Antibody Fv variants against very-short-patch-repair endonuclease

This site on the very-short-patch-repair endonuclease from Hyphomicrobiales confronts a binder with both signs of charge in a small area. One helix presents three arginines, two glutamates and a pair of adjacent tyrosines, and a second adds acidic and aliphatic side chains. An antibody Fv has to cover the nonpolar surface while compensating the charged groups it shields from water.

Target sequence: MRKRMTAGEQKLWSELREFRRYYGIHVRKQAPIGPYVVDFVIHDKGLVVEVDGEHHCLPDQIMSDRRRDEWLAGQGYRVLRLTTGELGESFDGCIEEILKEIGLMK

Starting design: VH: QVQLVQSGAEVKKPGASVKVSCKGSGYDFTNNYMHWVRQAPGQRLEWIGEIFPGDSEIKYNQKFKGRVTLTVDISASTAYMELSSLRSEDTAVYYCARWDTERPELGIDIWGQGTLVTVSS VL: DVVMTQSPLSLPVTPGEPASISCRSSQSVLYRGGPIYLNWYLQKPGQSPQLLIYGASNRYSGVPDRFSGSGSGTDFTLKISRVEAEDVGVYYCMQSLHFPFTFGQGTKVEIK

Folding the sequences together gives this model.
Amino acid sequence: MRKRMTAGEQKLWSELREFRRYYGIHVRKQAPIGPYVVDFVIHDKGLVVEVDGEHHCLPDQIMSDRRRDEWLAGQGYRVLRLTTGELGESFDGCIEEILKEIGLMK
Amino acid sequence: QVQLVQSGAEVKKPGASVKVSCKGSGYDFTNNYMHWVRQAPGQRLEWIGEIFPGDSEIKYNQKFKGRVTLTVDISASTAYMELSSLRSEDTAVYYCARWDTERPELGIDIWGQGTLVTVSS
Amino acid sequence: DVVMTQSPLSLPVTPGEPASISCRSSQSVLYRGGPIYLNWYLQKPGQSPQLLIYGASNRYSGVPDRFSGSGSGTDFTLKISRVEAEDVGVYYCMQSLHFPFTFGQGTKVEIK
């Protein structure tokens, strides 16, 4: 069952959903990939984008993230992790990083 | 070849509704935006809204929100624009137009032939 | 709403002579890392608009090379190097970055 998006995830989605119009890039939100539900995925580029909250640094969460990322890498997906802090401080920078990861910006 | 073919002219009284159809052919109807634009006599073109048929995501020009409804019938490759509570100032030619996600740099590239809607008392 | 302002609004031209139409947007139409969402359309008498120039400066397929577009930021120009009789109609600039999408007033080009 998919969870409700946070305010930061909603803001990011409002921008990522426009990639279809302006780049022809289809972004899916809260998408199932194997045993996981990822925040955002661009299947054609093999990119998963995850938005992490302030509790991301907890030891159990870090280990779970590494296992998840390793599994996704085995399926051909790179994982870009963005924090709610990064989205708040530099939203445009986060979008540019995503564009660089999918080859639309140097 | 890509074509957008619209329904015929309509004459309506104030307070009525009108539903204009636009049949797309020669391209992937499901994965491309359909836009609606109108042109009143002697006036500039005015964007009404857009719909993405694949998921029915819609944006409306706020000027028309509450009176306009955009829908699609994917099996018929047909988009619809319904405008309610018609006024005489809604007299215009209504166009559908396509935005190709395969060539997004083009923006709106193909237009329907237009549908004249006349609102008169 | 982004205001698109064209000049002139009426442009009588002698065949074979150049024509120039300006378009100014109240906001930039450059999308991050990408294209300029400024198009030029020609609406010939009794017809639908047809795309001439996309991305401010790129000719659409089949458009003669006497048509050229230029500009960046907020100021744009469409030029016709030698006007022909078939070029008669109303020319519109359009921005497609800021919702709602908006058009200029139109420039009516006609043979004098």

All structures and binding outcomes described here come from computation, and none has been measured. Residues are numbered sequentially along each chain, not by an antibody numbering scheme. Binder residues are labelled heavy or light, and each candidate is made from, and compared with, the best design so far, called the incumbent.

In the starting model, the heavy chain mainly faces the arginines. Heavy E50 pairs with target R21, heavy D55 with target R20, and heavy E57 with target R17 and R20, while heavy Y33, F52 and W99 lie against target R20 or R21. The light chain gathers around target Y22 and Y23, and light R32 reaches target E15 and D92.

Candidate 1. Compared with the incumbent, the heavy W99T/T101V variant is predicted to be the weaker binder. In CDR-H3, heavy W99 rests against target R21 and Y22 and hydrogen-bonds to the R21 backbone, whereas threonine makes no lasting contact. Heavy T101 lies against target R20, but valine only grazes target R20, G24 and H26. Light Y31 gains a hydrogen bond to target E15, while light R32 and S96 lose their backbone hydrogen bonds to the target tyrosines. Removing the large indole is the likelier cause, although the two mutations are not separated.

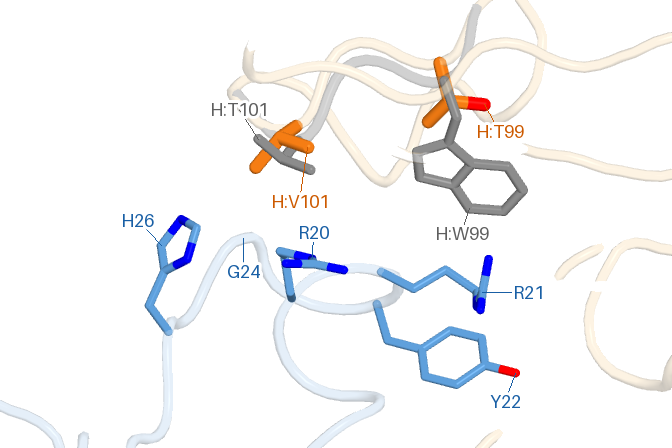
Heavy W99T/T101V with target R20, R21, Y22, G24 and H26, showing old side chains in gray, new ones in orange and target residues in blue. The close-ups each come from a single predicted structure, whose polar contacts are dashed; the text follows the consensus of the predictions, so the two can differ.

Candidate 2. Introducing light R32N/Y37M leaves predicted affinity about unchanged, and the incumbent stays. In CDR-L1, light R32 forms salt bridges with target E15 and D92, makes a backbone hydrogen bond to target Y23 and touches target I95. Asparagine keeps only a marginal contact with target Y23. Methionine at light 37 still leans on target Y22 but lacks the tyrosine's hydrogen bond to that residue's backbone. Either these polar contacts are worth little, as is common for salt bridges exposed to water, or one mutation offsets the other.

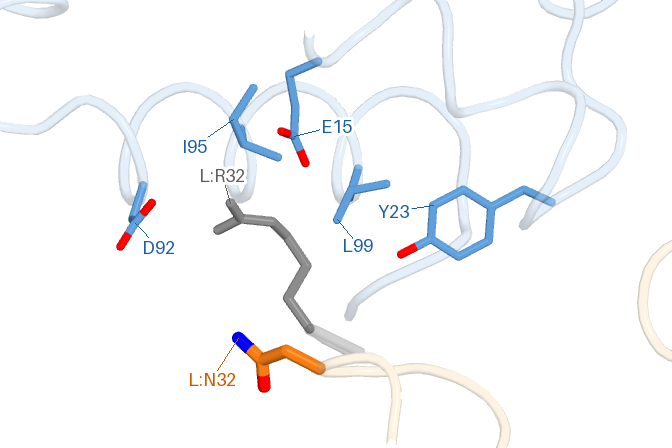
Light R32N with target E15, Y23, D92, I95 and L99.

Candidate 3. With heavy P104Y and light G33F/L97Y, binding holds roughly steady according to the model, and the mutations are not kept. Light G33 scarcely reaches the target, while phenylalanine spreads over target D92, I95, E96, L99 and M105. Tyrosine at heavy 104 covers target Y22 and Y23 as proline does, and tyrosine at light 97 stays against target Y22 but loses the backbone hydrogen bond to it. Light R32 and Y37 also give up hydrogen bonds to the target tyrosines, so the added surface may be cancelled by losses nearby.

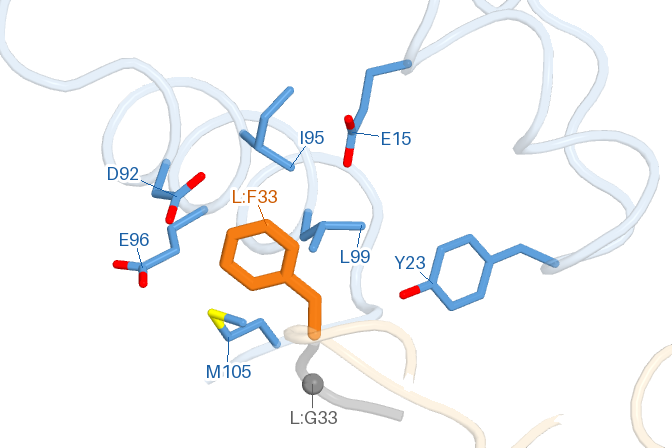
Light G33F with target residues including D92, I95, E96, L99 and M105.

Candidate 4. For the heavy F52N/K59G variant, computed affinity declines sharply. In CDR-H2, the ring of heavy F52 lies against target R20, which asparagine hardly reaches, and glycine removes the salt bridge from heavy K59 to target E18. Target R20 also loses its hydrogen bond with heavy Y33 and its salt bridge with heavy E57, and bonds to the backbone of heavy T30. A disturbed arginine site and a more flexible backbone at the new glycine could both contribute.

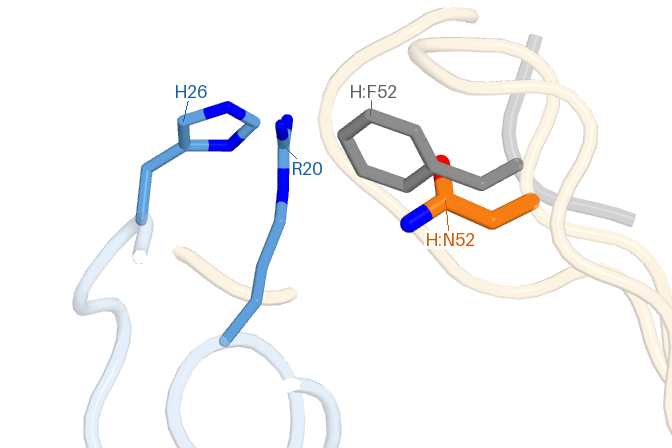
Heavy F52N with target R20 and H26.

Candidate 5. With heavy Y33D/E57R and light S96D, the modelled interaction is severely undermined. In the incumbent, heavy Y33 hydrogen-bonds to target R20 and flanks both R20 and R21, heavy E57 pairs with target R17 and R20, and the light S96 backbone bonds to target Y22. The variant cannot be placed reliably on the target, so its contacts are unknown. Repulsion from an arginine facing two target arginines is a plausible cause, but the other mutations may share the blame.

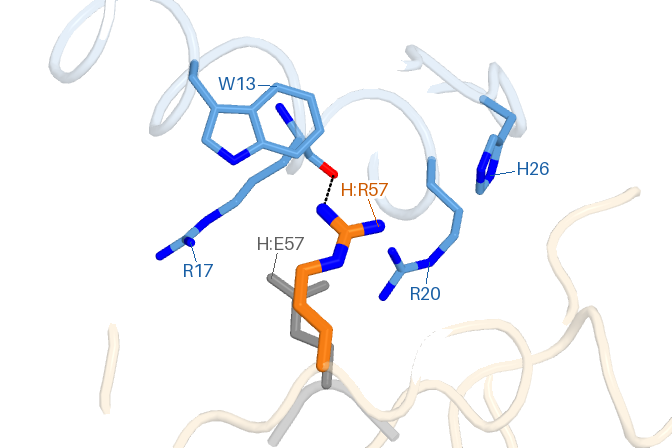
Heavy E57R with target W13, R17, R20 and H26.

Candidate 6. Heavy Y33D with light R32H/F101V appears to leave predicted affinity lower. Aspartate at heavy 33 replaces the tyrosine's contacts with salt bridges to target R20 and R21, but heavy D55 and E57 lose theirs to target R20. Histidine at light 32 gives up the bridges to target E15 and D92, settling against target D92, I95, E96 and L99 with a hydrogen bond to E96. Valine at light 101 loses a faint contact with target R21 and Y22. One reading is that the added carboxylate merely displaces existing partners of the arginine, at the cost of a ring.

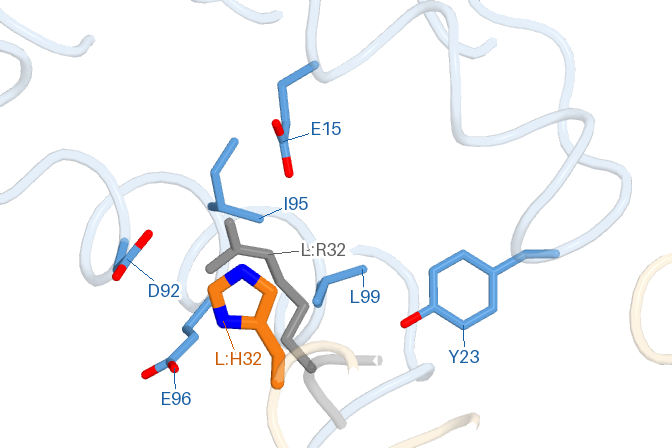
Light R32H with target E15, Y23, D92, I95, E96 and L99.

Candidate 7. Against the incumbent, the heavy E50N/T101I variant is expected to be the stronger binder, and it becomes the new incumbent. Asparagine at heavy 50 drops the salt bridge to target R21 and finds no stable replacement, while isoleucine at heavy 101 lies against target R20 as threonine does. Light Y31 now touches and hydrogen-bonds to target E15. However, heavy W99 loses its bond to the target R21 backbone and its contact with target Y22, and light R32 loses its bond to target Y23. Isoleucine may cover the arginine's aliphatic stem better, but the contacts do not clearly explain the gain.

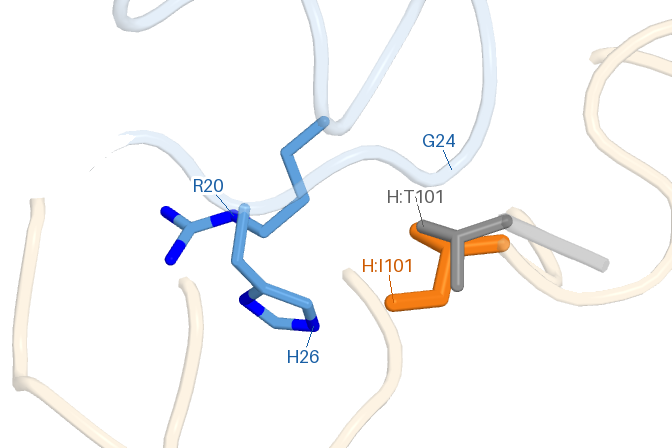
Heavy T101I with target R20, G24 and H26.

Candidate 8. Introducing heavy N50E/I101T and light Y37Q increases predicted affinity, and this candidate takes over as incumbent. The heavy mutations undo candidate 7: heavy E50 again pairs with target R21 and heavy W99 recovers its contacts, although heavy T101 only brushes target R20 and light Y31 lets go of target E15. Glutamine at light 37 stays against target Y22 without the tyrosine's hydrogen bond to its backbone. Light Y37Q is now the sole difference from the start, so it accounts for the advantage over that design. A slimmer side chain may fit better beside target Y22, in which case light R32N could have masked a similar benefit from methionine in candidate 2.

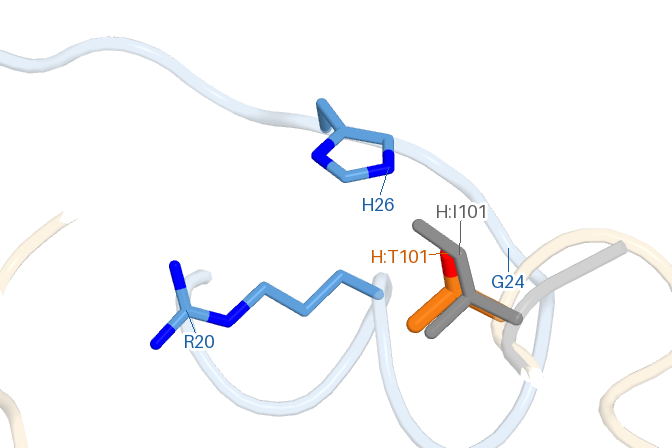
Heavy I101T with target R20, G24 and H26.

Candidate 9. With heavy N32S and light R32Y/P35L, binding rises according to the model, and all three mutations are carried forward. Tyrosine at light 32 forgoes the arginine's salt bridges but lies across target E15, D92 and I95, with a hydrogen bond to D92 and a backbone hydrogen bond to target Y23. Light P35 has no persistent contact, whereas leucine meets target Y22 and Y23. Light Y31 regains target E15, and heavy T101 settles against target R20. Heavy 32 makes no stable contact in either form. Fuller packing by CDR-L1 is the likely source of the gain, though no single mutation can be credited.

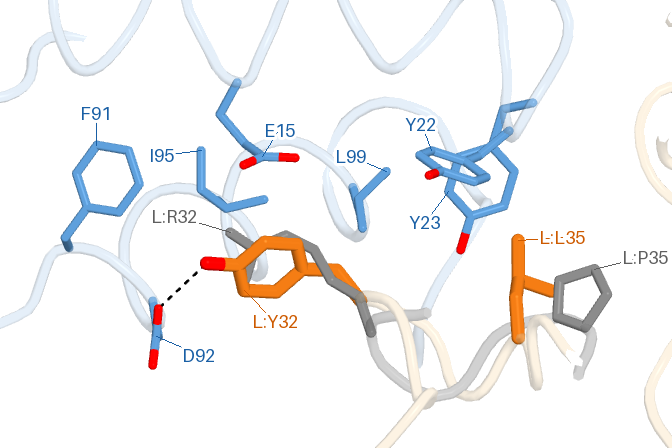
Light R32Y/P35L with target E15, Y22, Y23, F91, D92, I95 and L99.

Candidate 10. For the light L35Q/F99L variant, computed affinity is about level, and the incumbent is retained. Glutamine at light 35 keeps the contact with target Y23 and exchanges leucine's packing against target Y22 for a hydrogen bond to its backbone. In CDR-L3, leucine at light 99 loses the phenylalanine's contact with target R21. Unless opposing effects cancel, light 35 accepts a polar side chain that reaches the tyrosines, and the ring at light 99 adds little.

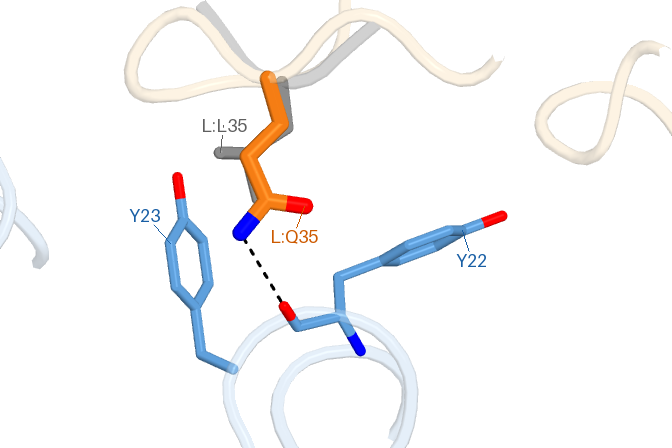
Light L35Q with target Y22 and Y23.

Candidate 11. Heavy Y33A/F52I with light L97W weakens the predicted interaction. Alanine at heavy 33 loses both the hydrogen bond to target R20 and the packing against target R21. Isoleucine at heavy 52 still touches target R20, and tryptophan at light 97 turns a marginal contact with target Y22 into a backbone hydrogen bond. Heavy E57 releases target R20, while heavy D55 gains a bridge to target R17. Loss of heavy Y33 is the leading suspect, since candidates 5 and 6 share it, but it is not tested alone.

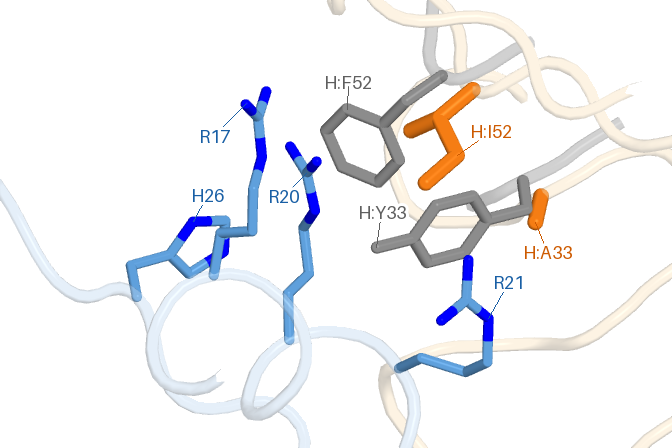
Heavy Y33A/F52I with target R17, R20, R21 and H26.

Candidate 12. Heavy D55Y/W99Y with light Y31K seems to leave modelled affinity lower. Tyrosine at heavy 55 trades the salt bridge with target R20 for packing against it and a hydrogen bond to target R28. Tyrosine at heavy 99 preserves the tryptophan's contacts with target R21 but not with target Y22. Lysine at light 31 forms a salt bridge to target E15 in place of a hydrogen bond and still meets target Y22, but no longer lies against target E15 or Y23. Thinner coverage of the target tyrosines and one fewer acid at target R20 may both matter.

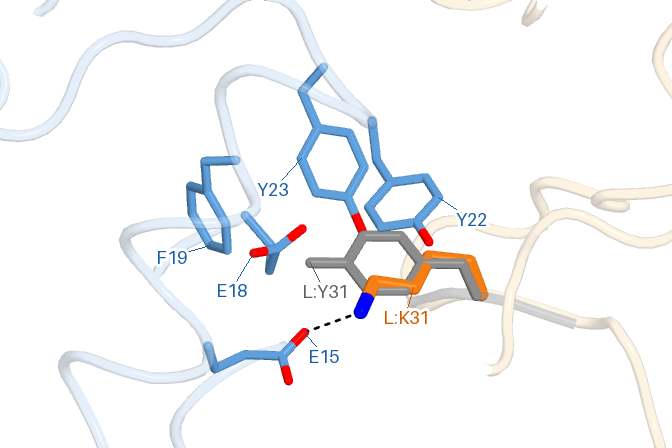
Light Y31K with target E15, E18, F19, Y22 and Y23.

Candidate 13. Relative to the incumbent, the light G33E/L97F variant is predicted to bind more weakly. Light G33 only skims target Y23, L99 and M105, whereas glutamate rests on target L104 and M105, and light Y32 adds a contact with target L99. Phenylalanine at light 97 remains, like leucine, at the fringe of target Y22. Placing a carboxylate against nonpolar side chains is the more plausible penalty, given that uncharged rings at both positions are tolerated in candidate 3.

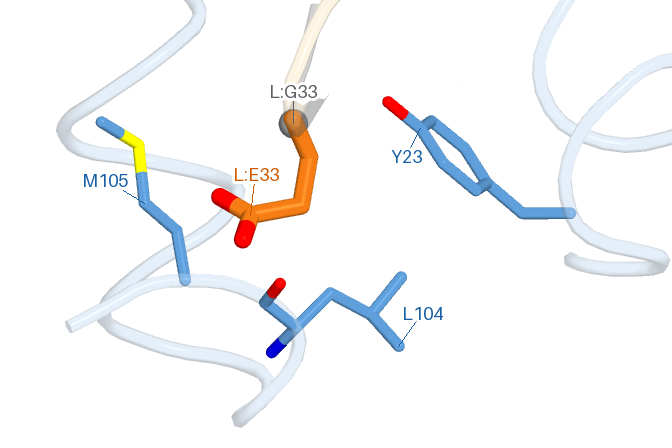
Light G33E with target Y23, L104 and M105.

Candidate 14. Introducing heavy N31H/F52Y leaves expected affinity essentially unchanged, and neither mutation is kept. Histidine at heavy 31 loses only a glancing contact with target H26. Tyrosine at heavy 52 lies against target R20 just as phenylalanine does, and its hydroxyl finds no partner on the target. The nearly identical contacts fit the outcome.

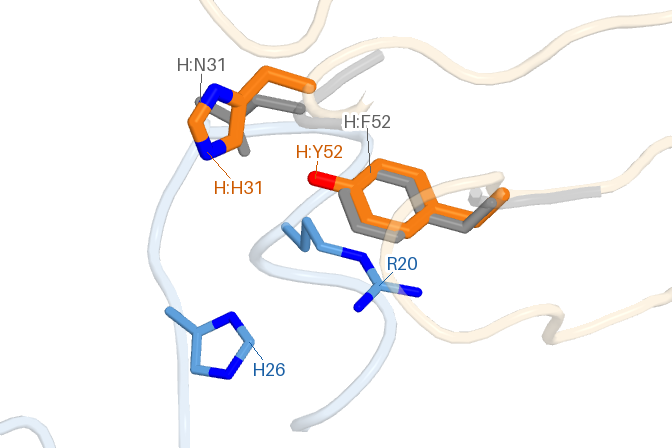
Heavy N31H/F52Y with target R20 and H26.

Candidate 15. With heavy F52G/K59H, binding stays about the same according to the model, and the incumbent stands. Glycine at heavy 52 abandons target R20, which also loses its bonds to heavy Y33 and E57, and light F99 leaves target R21. Histidine at heavy 59 barely reaches target E18 and R21, removing both the lysine's salt bridge to the former and its like-charge approach to the latter. That relief might offset the losses. Yet candidate 4 loses much the same contacts in the starting background and fares far worse, a difference the contacts do not explain.

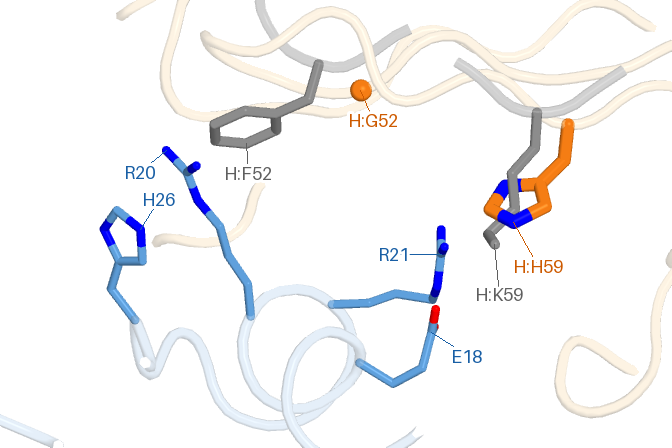
Heavy F52G/K59H with target E18, R20, R21 and H26.

The best design overall is candidate 9, which differs from the start by heavy N32S and light R32Y/P35L/Y37Q. It is predicted to bind far better than the starting design, and its interface is modelled with confidence.

Final design: VH: QVQLVQSGAEVKKPGASVKVSCKGSGYDFTNSYMHWVRQAPGQRLEWIGEIFPGDSEIKYNQKFKGRVTLTVDISASTAYMELSSLRSEDTAVYYCARWDTERPELGIDIWGQGTLVTVSS VL: DVVMTQSPLSLPVTPGEPASISCRSSQSVLYYGGLIQLNWYLQKPGQSPQLLIYGASNRYSGVPDRFSGSGSGTDFTLKISRVEAEDVGVYYCMQSLHFPFTFGQGTKVEIK

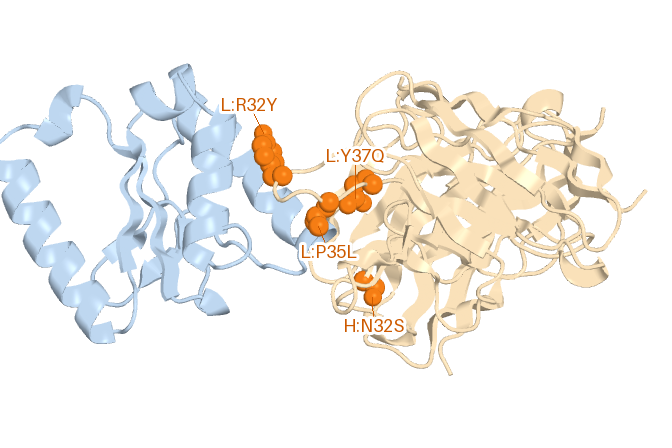
The whole final complex, with the target in pale blue, the binder in pale orange and the side chains that differ from the start as orange spheres.

Around target R17, R20 and R21, the predictions favor aromatic rings combined with acids. Heavy Y33 engages target R20 and R21, heavy W99 spans target R21 and Y22, and heavy D55 and E57 supply countercharge. Every candidate that replaces one of these four ranks lower, although always alongside other mutations. Heavy E50, F52 and K59 and light F99 also contact the target, but each can be replaced in at least one combination without a predicted loss.

Around target Y22, Y23 and the neighboring acids, the predictions favor uncharged side chains that pack and, where possible, hydrogen-bond: tyrosines at light 31 and 32, leucine or glutamine at light 35, and glutamine in preference to tyrosine at light 37. They disfavor designs with small residues at heavy 33 or 99, a positive charge at heavy 57, or an acid at light 33 beside target L104 and M105. Designs that give up an interface ring for a new salt bridge also rank lower, so the predictions favor keeping the rings and pairing charges around them.